The target is a secreted protein from Amycolatopsis, or possibly one domain of it.

Target sequence: MTATAAIASGAALAFAGTASATTEGPQEPLTICAKGDYDTFAVFPDRGGLATANVEAGTCLPFEFGDSGAVEEIEVYGYVEPKGSAGAPTTFHVATGHWRASKGGTVNAFGTIEQNDATFPLL

Starting binder: HRHFPHRDVKEMSKEELLETLREFEAYAKERGDYKLWHLVENAIRAVESGQATDKFLQQLLDAVIAVANQ

Folding the sequences together gives this model.
């Protein structure tokens, strides 16, 4: 149930993956780690508002973007499935920070649905 | 349960990719699958933005297919 969000069956898969097999230029992925008790996704306002796939709680996923050379905003959100049939999933803002695509780095979302935060890479 | 095979974004036009995603959206709505619906909406947004790389779009499509196959 988590083929793109890492294995949910108790085996933690870390993609230590470098996608540098082509060697045509630097690839500076942004890794999002969901270290809280909620699935995590991010939105990039400076890139037309595109959003990532969900990162399952307890996993990390790398994402690759084109280099802009600029410092950009990133909005980190949590995602929670509704209980029962009564409603839509809940999304909630965790934190907004900045990153640089030429440098990449790691965003860590942590805490709980009720009390959460994130850290962002040094620029 | 329906099985959805892997699709390669590099072999799809923008129109084909959007058509495929709309099929997943319809499937998600029919089943009340909110997780799939959320992922599909994110994927459509990424395609329509024109600012996602093929690799980013492939990650999204793979996620959609994986959830749909659960």
């Amino acid at each position: 149930m988590t083929a793109t969000a890492a294995i949910a069956s108790g085996a933690a898969l870390a993609f230590a993956g470098t996608a540098s097999a082509t060697t045509e230029g630097p690839q500076e992925p942004l890794t999002i780690c969901a270290k809280g008790d909620y699935d995590t996704f991010a939105v990039f306002p400076d890139r037309g508002g595109l959003a990532t796939a969900n990162v399952e709680a307890g996993t990390c996923l790398p994402f690759e973007f084109g280099d802009s050379g600029a410092v950009e905003e990133i909005e980190v959100y949590g995602y929670v499935e509704p209980k029962g049939s009564a409603g839509a999933p809940t999304t909630f803002h965790v934190a907004t920070g900045h990153w640089r695509a030429s440098k990449g780095g790691t965003v860590n979302a942590f805490g709980t649905i009720e009390q959460n935060d994130a850290t962002f890479p040094l620029l | 349960h329906r099985h959805f095979p892997h699709r390669d974004v590099k072999e799809m036009s923008k129109e084909e990719l959007l058509e495929t995603l709309r099929e997943f959206e319809a499937y998600a709505k029919e089943r009340g699958d909110y997780k799939l619906w959320h992922l599909v909406e994110n994927a459509i947004r990424a395609v329509e933005s024109g600012q996602a790389t093929d690799k980013f779009l492939q990650q999204l499509l793979d996620a959609v297919i994986a959830v749909a196959n659960q």

Every structure and binding outcome here is a prediction from a modeled interface, and none is measured.

## Design 1: K55L

Q: Does K55L, in the binder's helix 3, strengthen its hold on the target?

A: No, predicted binding gets far weaker. K55 lies against target E64 and forms a salt bridge with it. Leucine has no charge to offer, and the variant cannot be placed reliably on the target, which suggests that the charge pair matters. The starting binder remains the incumbent, the best design so far.

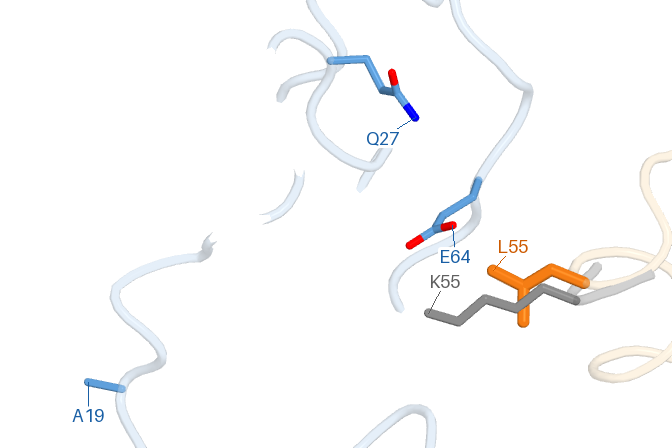
K55L with target A19, Q27 and E64, showing the old side chain in gray, the new one in orange and target residues in blue. Here and below, any dashes link polar atoms that lie close in one sampled model; some don't hold up in repeat predictions, and the text doesn't count them.

## Design 2: T53K

Q: Does T53K, in the binder loop before helix 3, hurt or help?

A: It hurts predicted binding. T53 only grazes target E64, F65 and G66, whereas lysine forms a salt bridge with target D67. That looks like a gain, so the contacts do not explain the loss. The swap is dropped.

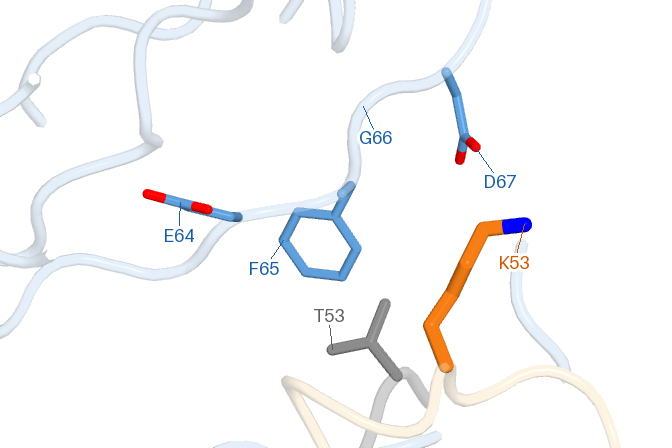
T53K with target E64, F65, G66 and D67.

## Design 3: Q70E

Q: Would Q70E, at the binder's C-terminus, make it bind less well than the incumbent?

A: No, it is expected to bind about as well. Q70 has no lasting contact with the target. Glutamate brings a negative charge near target E56, and binder R45 loses contact with target G49 and L50, apparently at little net cost. The incumbent stays.

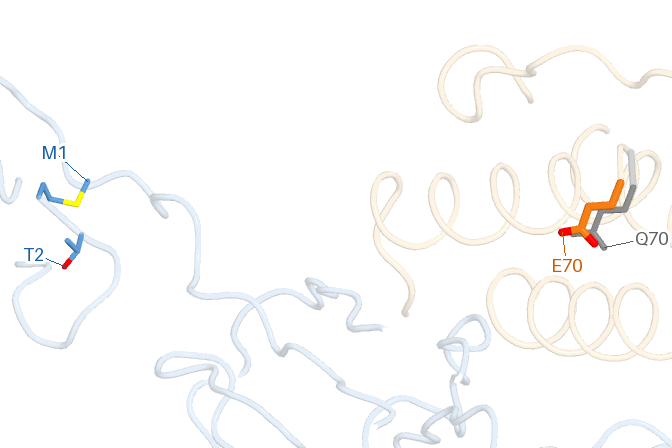
Q70E with target M1 and T2.

## Design 4: F56Q

Q: Does F56Q, in helix 3, tighten the binder's grip?

A: No, modeled binding gets weaker. The F56 ring nestles among target L50, A51, T52, F63 and F65. Glutamine keeps only F65 and adds a hydrogen bond to the backbone of target E64, while several contacts shift elsewhere. That bond probably cannot repay the loss of a ring covering a largely hydrophobic patch, and F56 is kept.

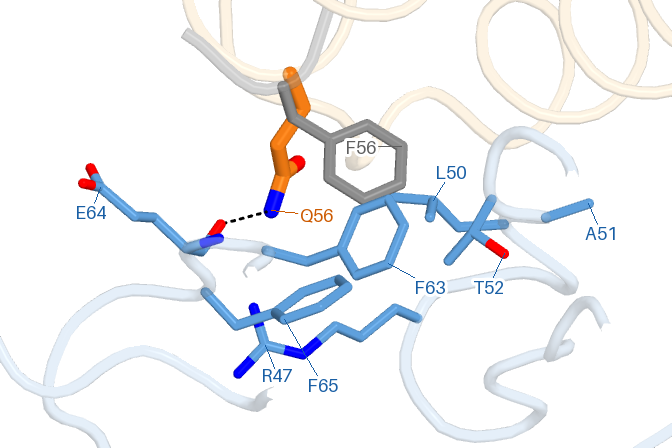
F56Q with target L50, A51, T52, F63, E64 and F65.

## Design 5: Q59K

Q: Is Q59K, in the binder's helix 3, a help or a hindrance?

A: It hurts predicted binding badly. Q59 hydrogen-bonds to the backbone of target P62 and rests against target F63. With lysine, no dependable bound arrangement emerges. The neutral amide may fit this strand in a way that a longer, charged side chain cannot. Q59 stays.

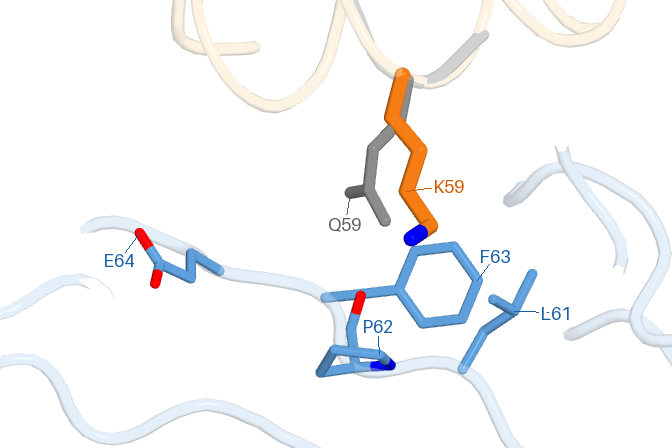
Q59K laid onto the earlier design's pose, with target L61, P62, F63 and E64.

## Design 6: K35Y

Q: Would a binder with K35Y, in helix 2, bind less well than the incumbent?

A: No, it is predicted to bind far better. K35 makes a salt bridge with target E56 and a backbone hydrogen bond to target Y79. Tyrosine instead hydrogen-bonds to target D39 and N54, and presses against both of them as well as target Y79 and K83. A broad ring with a polar tip likely suits this mixed polar and aromatic surface.

Other contacts adjust too. Binder H38 moves its hydrogen bond from target N54 to Y79, and binder A52 and V67 meet target L50 and K83, respectively. Binder N42 loses its bond to the backbone of target T52. K35Y is carried forward as the new incumbent.

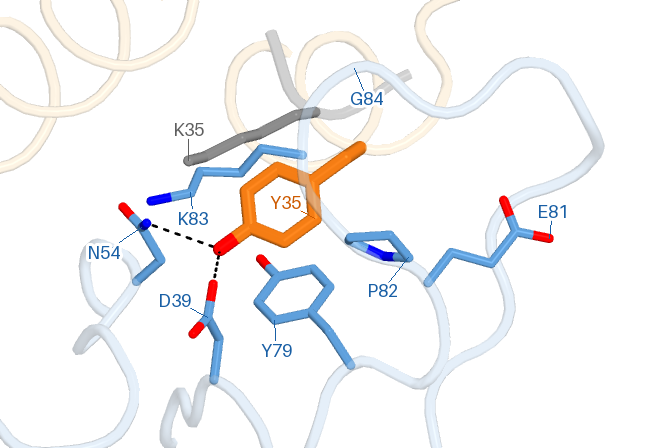
K35Y with target D39, N54, Y79, P82 and K83.

## Design 7: L39N

Q: Does L39N, in helix 2, strengthen how the binder holds the target?

A: No, computed binding gets much weaker. L39 sits against target A53, and the asparagine variant has no trustworthy placement. A shorter, polar side chain probably cannot supply this hydrophobic contact. The incumbent is unchanged.

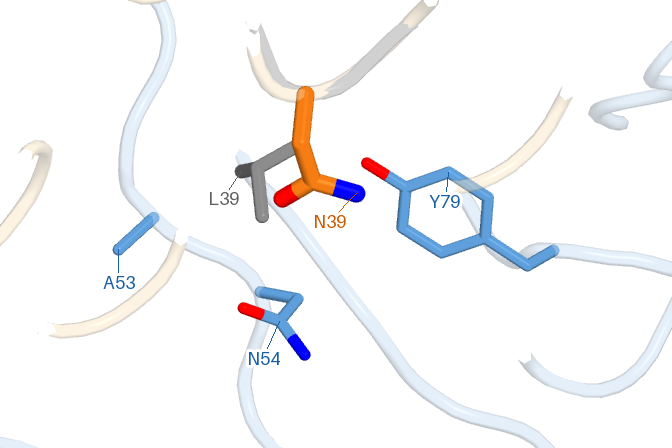
L39N laid onto the earlier design's pose, with target A53, N54 and Y79.

## Design 8: F56S

Q: Does F56S, in the binder's helix 3, help or hurt?

A: It hurts modeled binding severely. Phenylalanine spans the target patch from L50 to F65, while serine leaves the binding arrangement uncertain. As with glutamine, the likely cause is the loss of a large nonpolar surface. F56 stays.

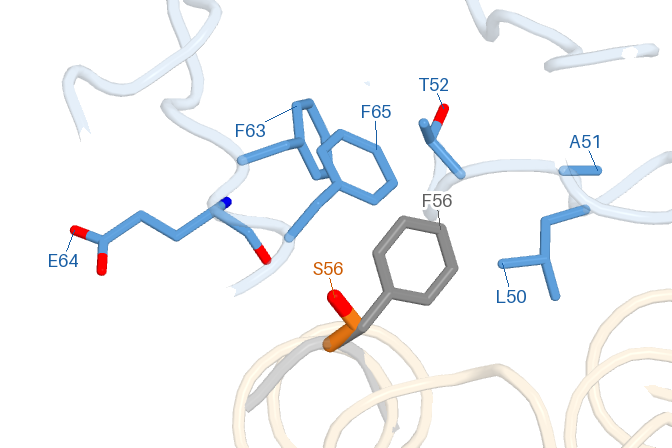
F56S laid onto the earlier design's pose, with target L50, A51, T52, F63 and F65.

## Design 9: A63H

Q: Would A63H, in helix 3, leave the binder holding less well than the incumbent?

A: Yes, it is predicted to hold far less well. A63 just brushes target A53 and N54, and with histidine the complex cannot be modeled with confidence. There may be too little room for a ring. The swap is discarded.

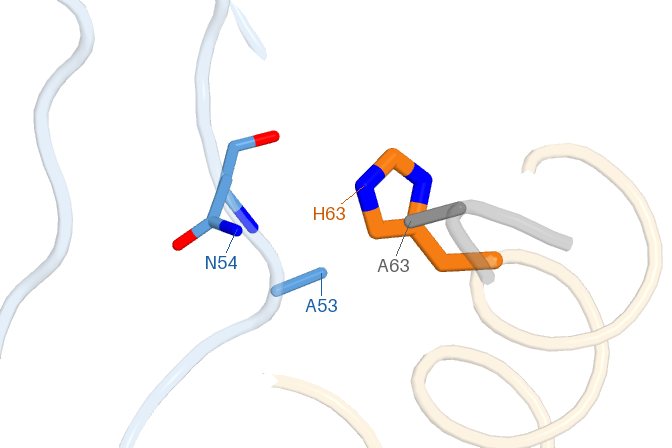
A63H with target A53 and N54.

## Design 10: A46P

Q: Does A46P, in helix 2, improve the binder's hold?

A: No, predicted binding falls sharply. A46 makes only faint contact with target L50, yet the proline variant finds no reliable position on the target. Proline lacks the backbone NH used in helical hydrogen bonds, so it may distort this interface helix. A46 is retained.

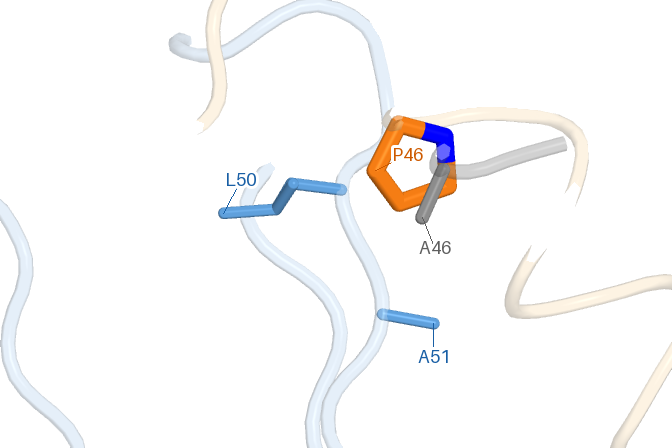
A46P with target L50 and A51.

## Design 11: A52V

Q: Does A52V, in the binder loop between helices 2 and 3, hurt or help?

A: It hurts computed binding greatly. Both side chains touch target L50, but with valine, binder L39 loses its contact with target A53. The branched side chain may nudge the binder out of its seat. The incumbent stands.

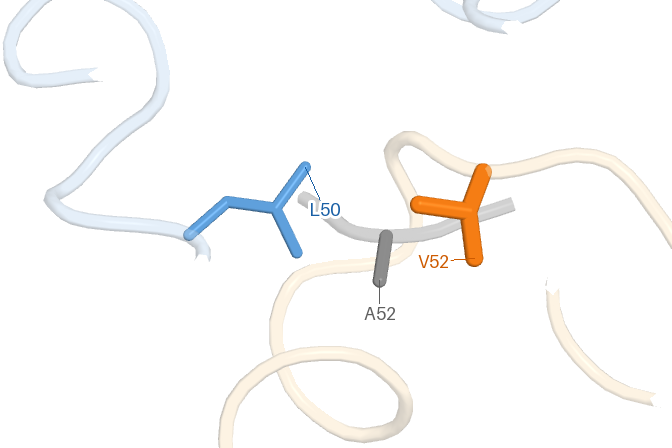
A52V with target L50.

## Design 12: H38Q

Q: Would a binder with H38Q, in helix 2, bind less well than the incumbent?

A: No, it is expected to bind better. Glutamine keeps histidine's contacts with target F41, Y79 and T91, though it loses the hydrogen bond to Y79. Nearby, binder Y34 leaves target G87, A88 and P89, meets target G84 and forms a backbone-to-backbone hydrogen bond with target K83. This new fit against the target loop may explain the gain, even though binder R31 now sits near the like charge of K83. The incumbent becomes K35Y+H38Q.

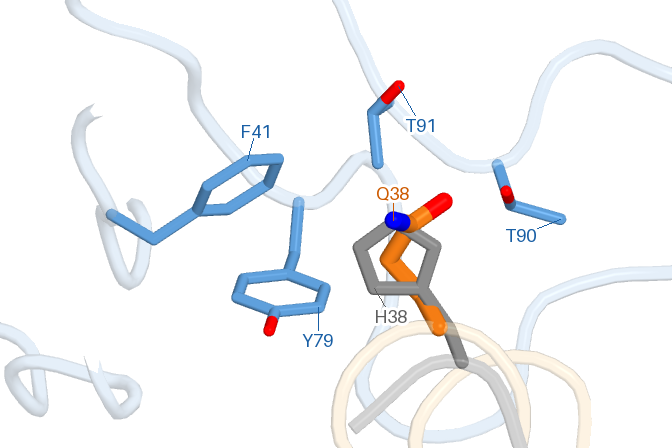
H38Q with target F41, Y79, T90 and T91.

## Design 13: K55I

Q: Does K55I, in helix 3, strengthen the binder's grip?

A: No, modeled binding gets far weaker. Isoleucine loses the salt bridge and hardly reaches target E64, and binder Y34 loses its backbone bond to target K83. Together with K55L, this points to a need for lysine's charge or reach. K55 stays.

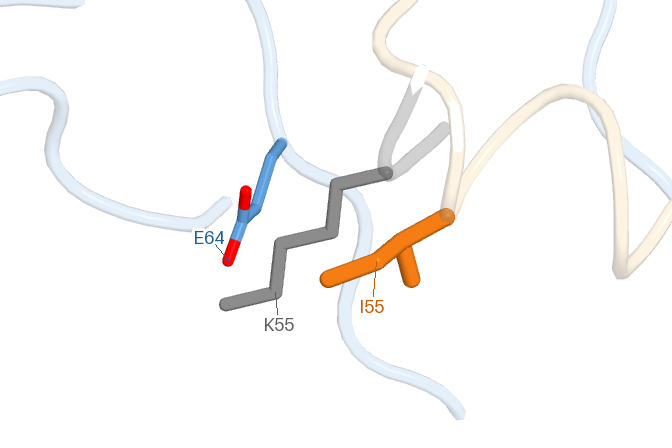
K55I with target E64.

## Design 14: L60M

Q: Does L60M, in the binder's helix 3, help or hurt?

A: Neither, as predicted binding stays roughly where it was. L60 lies against target T52 and A53, and methionine keeps both while adding A51. Elsewhere, target K83 loses both its backbone bond to binder Y34 and its closeness to binder R31. Either hydrophobic side chain seems to serve, and the incumbent keeps leucine.

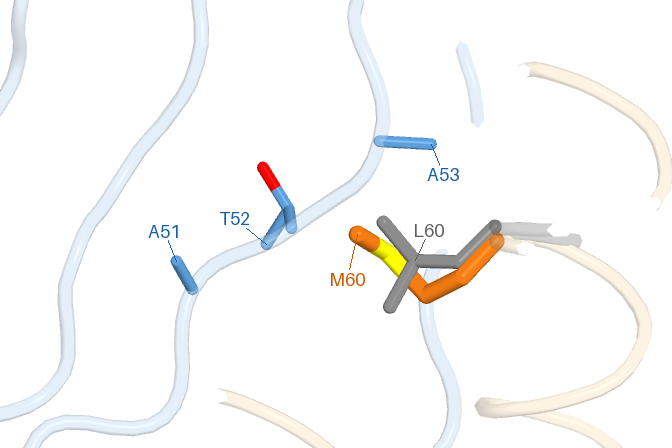
L60M with target A51, T52 and A53.

## Design 15: S49E

Q: Would a binder with S49E, late in helix 2, bind less well than the incumbent?

A: Yes, it is computed to bind far less well. S49 skims target R47, G48 and L50, and glutamate yields no convincing bound arrangement. Although an acid could in principle pair with R47, the larger side chain may not fit here. S49 is kept.

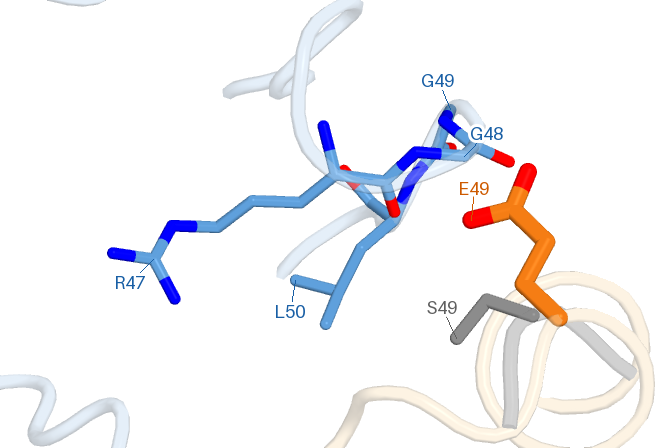
S49E laid onto the earlier design's pose, with target R47, G48, G49 and L50.

## Design 16: L39A

Q: Does L39A, in helix 2, give the binder a firmer hold?

A: No, predicted binding gets much weaker. In the incumbent, L39 fits against target A53 and N54, whereas alanine only grazes target N54 and Y79. Binder Y34 also loses its backbone bond to target K83. Taken with L39N, this suggests that the site needs leucine's nonpolar bulk. The swap is dropped.

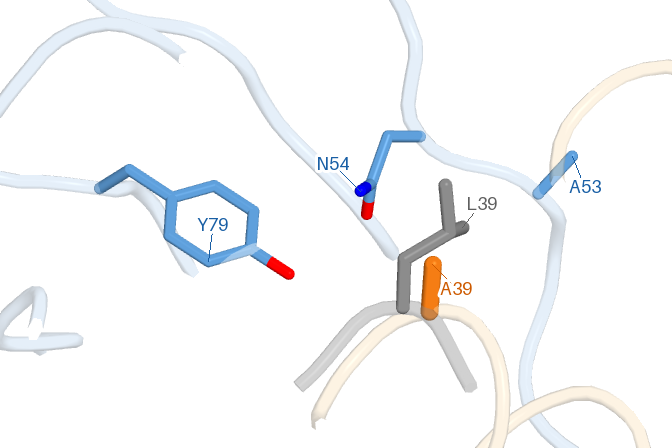
L39A with target A53, N54 and Y79.

## What the predictions favor

The best design overall is K35Y+H38Q, which has a confidently modeled interface and is predicted to bind far better than the start.

Final binder: HRHFPHRDVKEMSKEELLETLREFEAYAKERGDYYLWQLVENAIRAVESGQATDKFLQQLLDAVIAVANQ

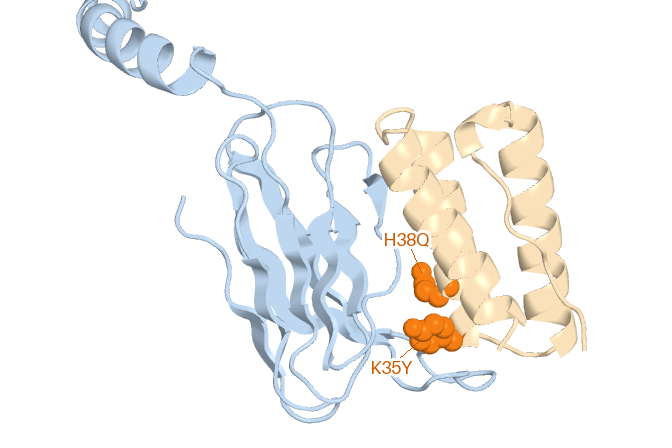
The whole final complex, with the target in pale blue, the binder in pale orange and the side chains changed by K35Y+H38Q as orange spheres.

On binder helix 2, the predictions favor tyrosine at 35, where it combines ring packing with hydrogen bonds to target D39 and N54. Alongside Y35, they prefer glutamine to histidine at 38, against target F41, Y79 and T91. Position 39 appears to need a sizable hydrophobic side chain over target A53.

On binder helix 3, they favor lysine at 55 opposite target E64, a large hydrophobic ring at 56 on the patch around target L50, F63 and F65, and glutamine at 59 for the backbone of target P62. Position 60 accepts leucine or methionine.

The predictions argue against small or polar replacements at binder positions 39 and 56, aliphatic ones at 55, and lysine at 53 or 59. They also favor keeping the binder's small residues A46, S49, A52 and A63. These touch little of the target, yet the one swap tried at each carries a large predicted cost, so sparse contact should not be read as spare room.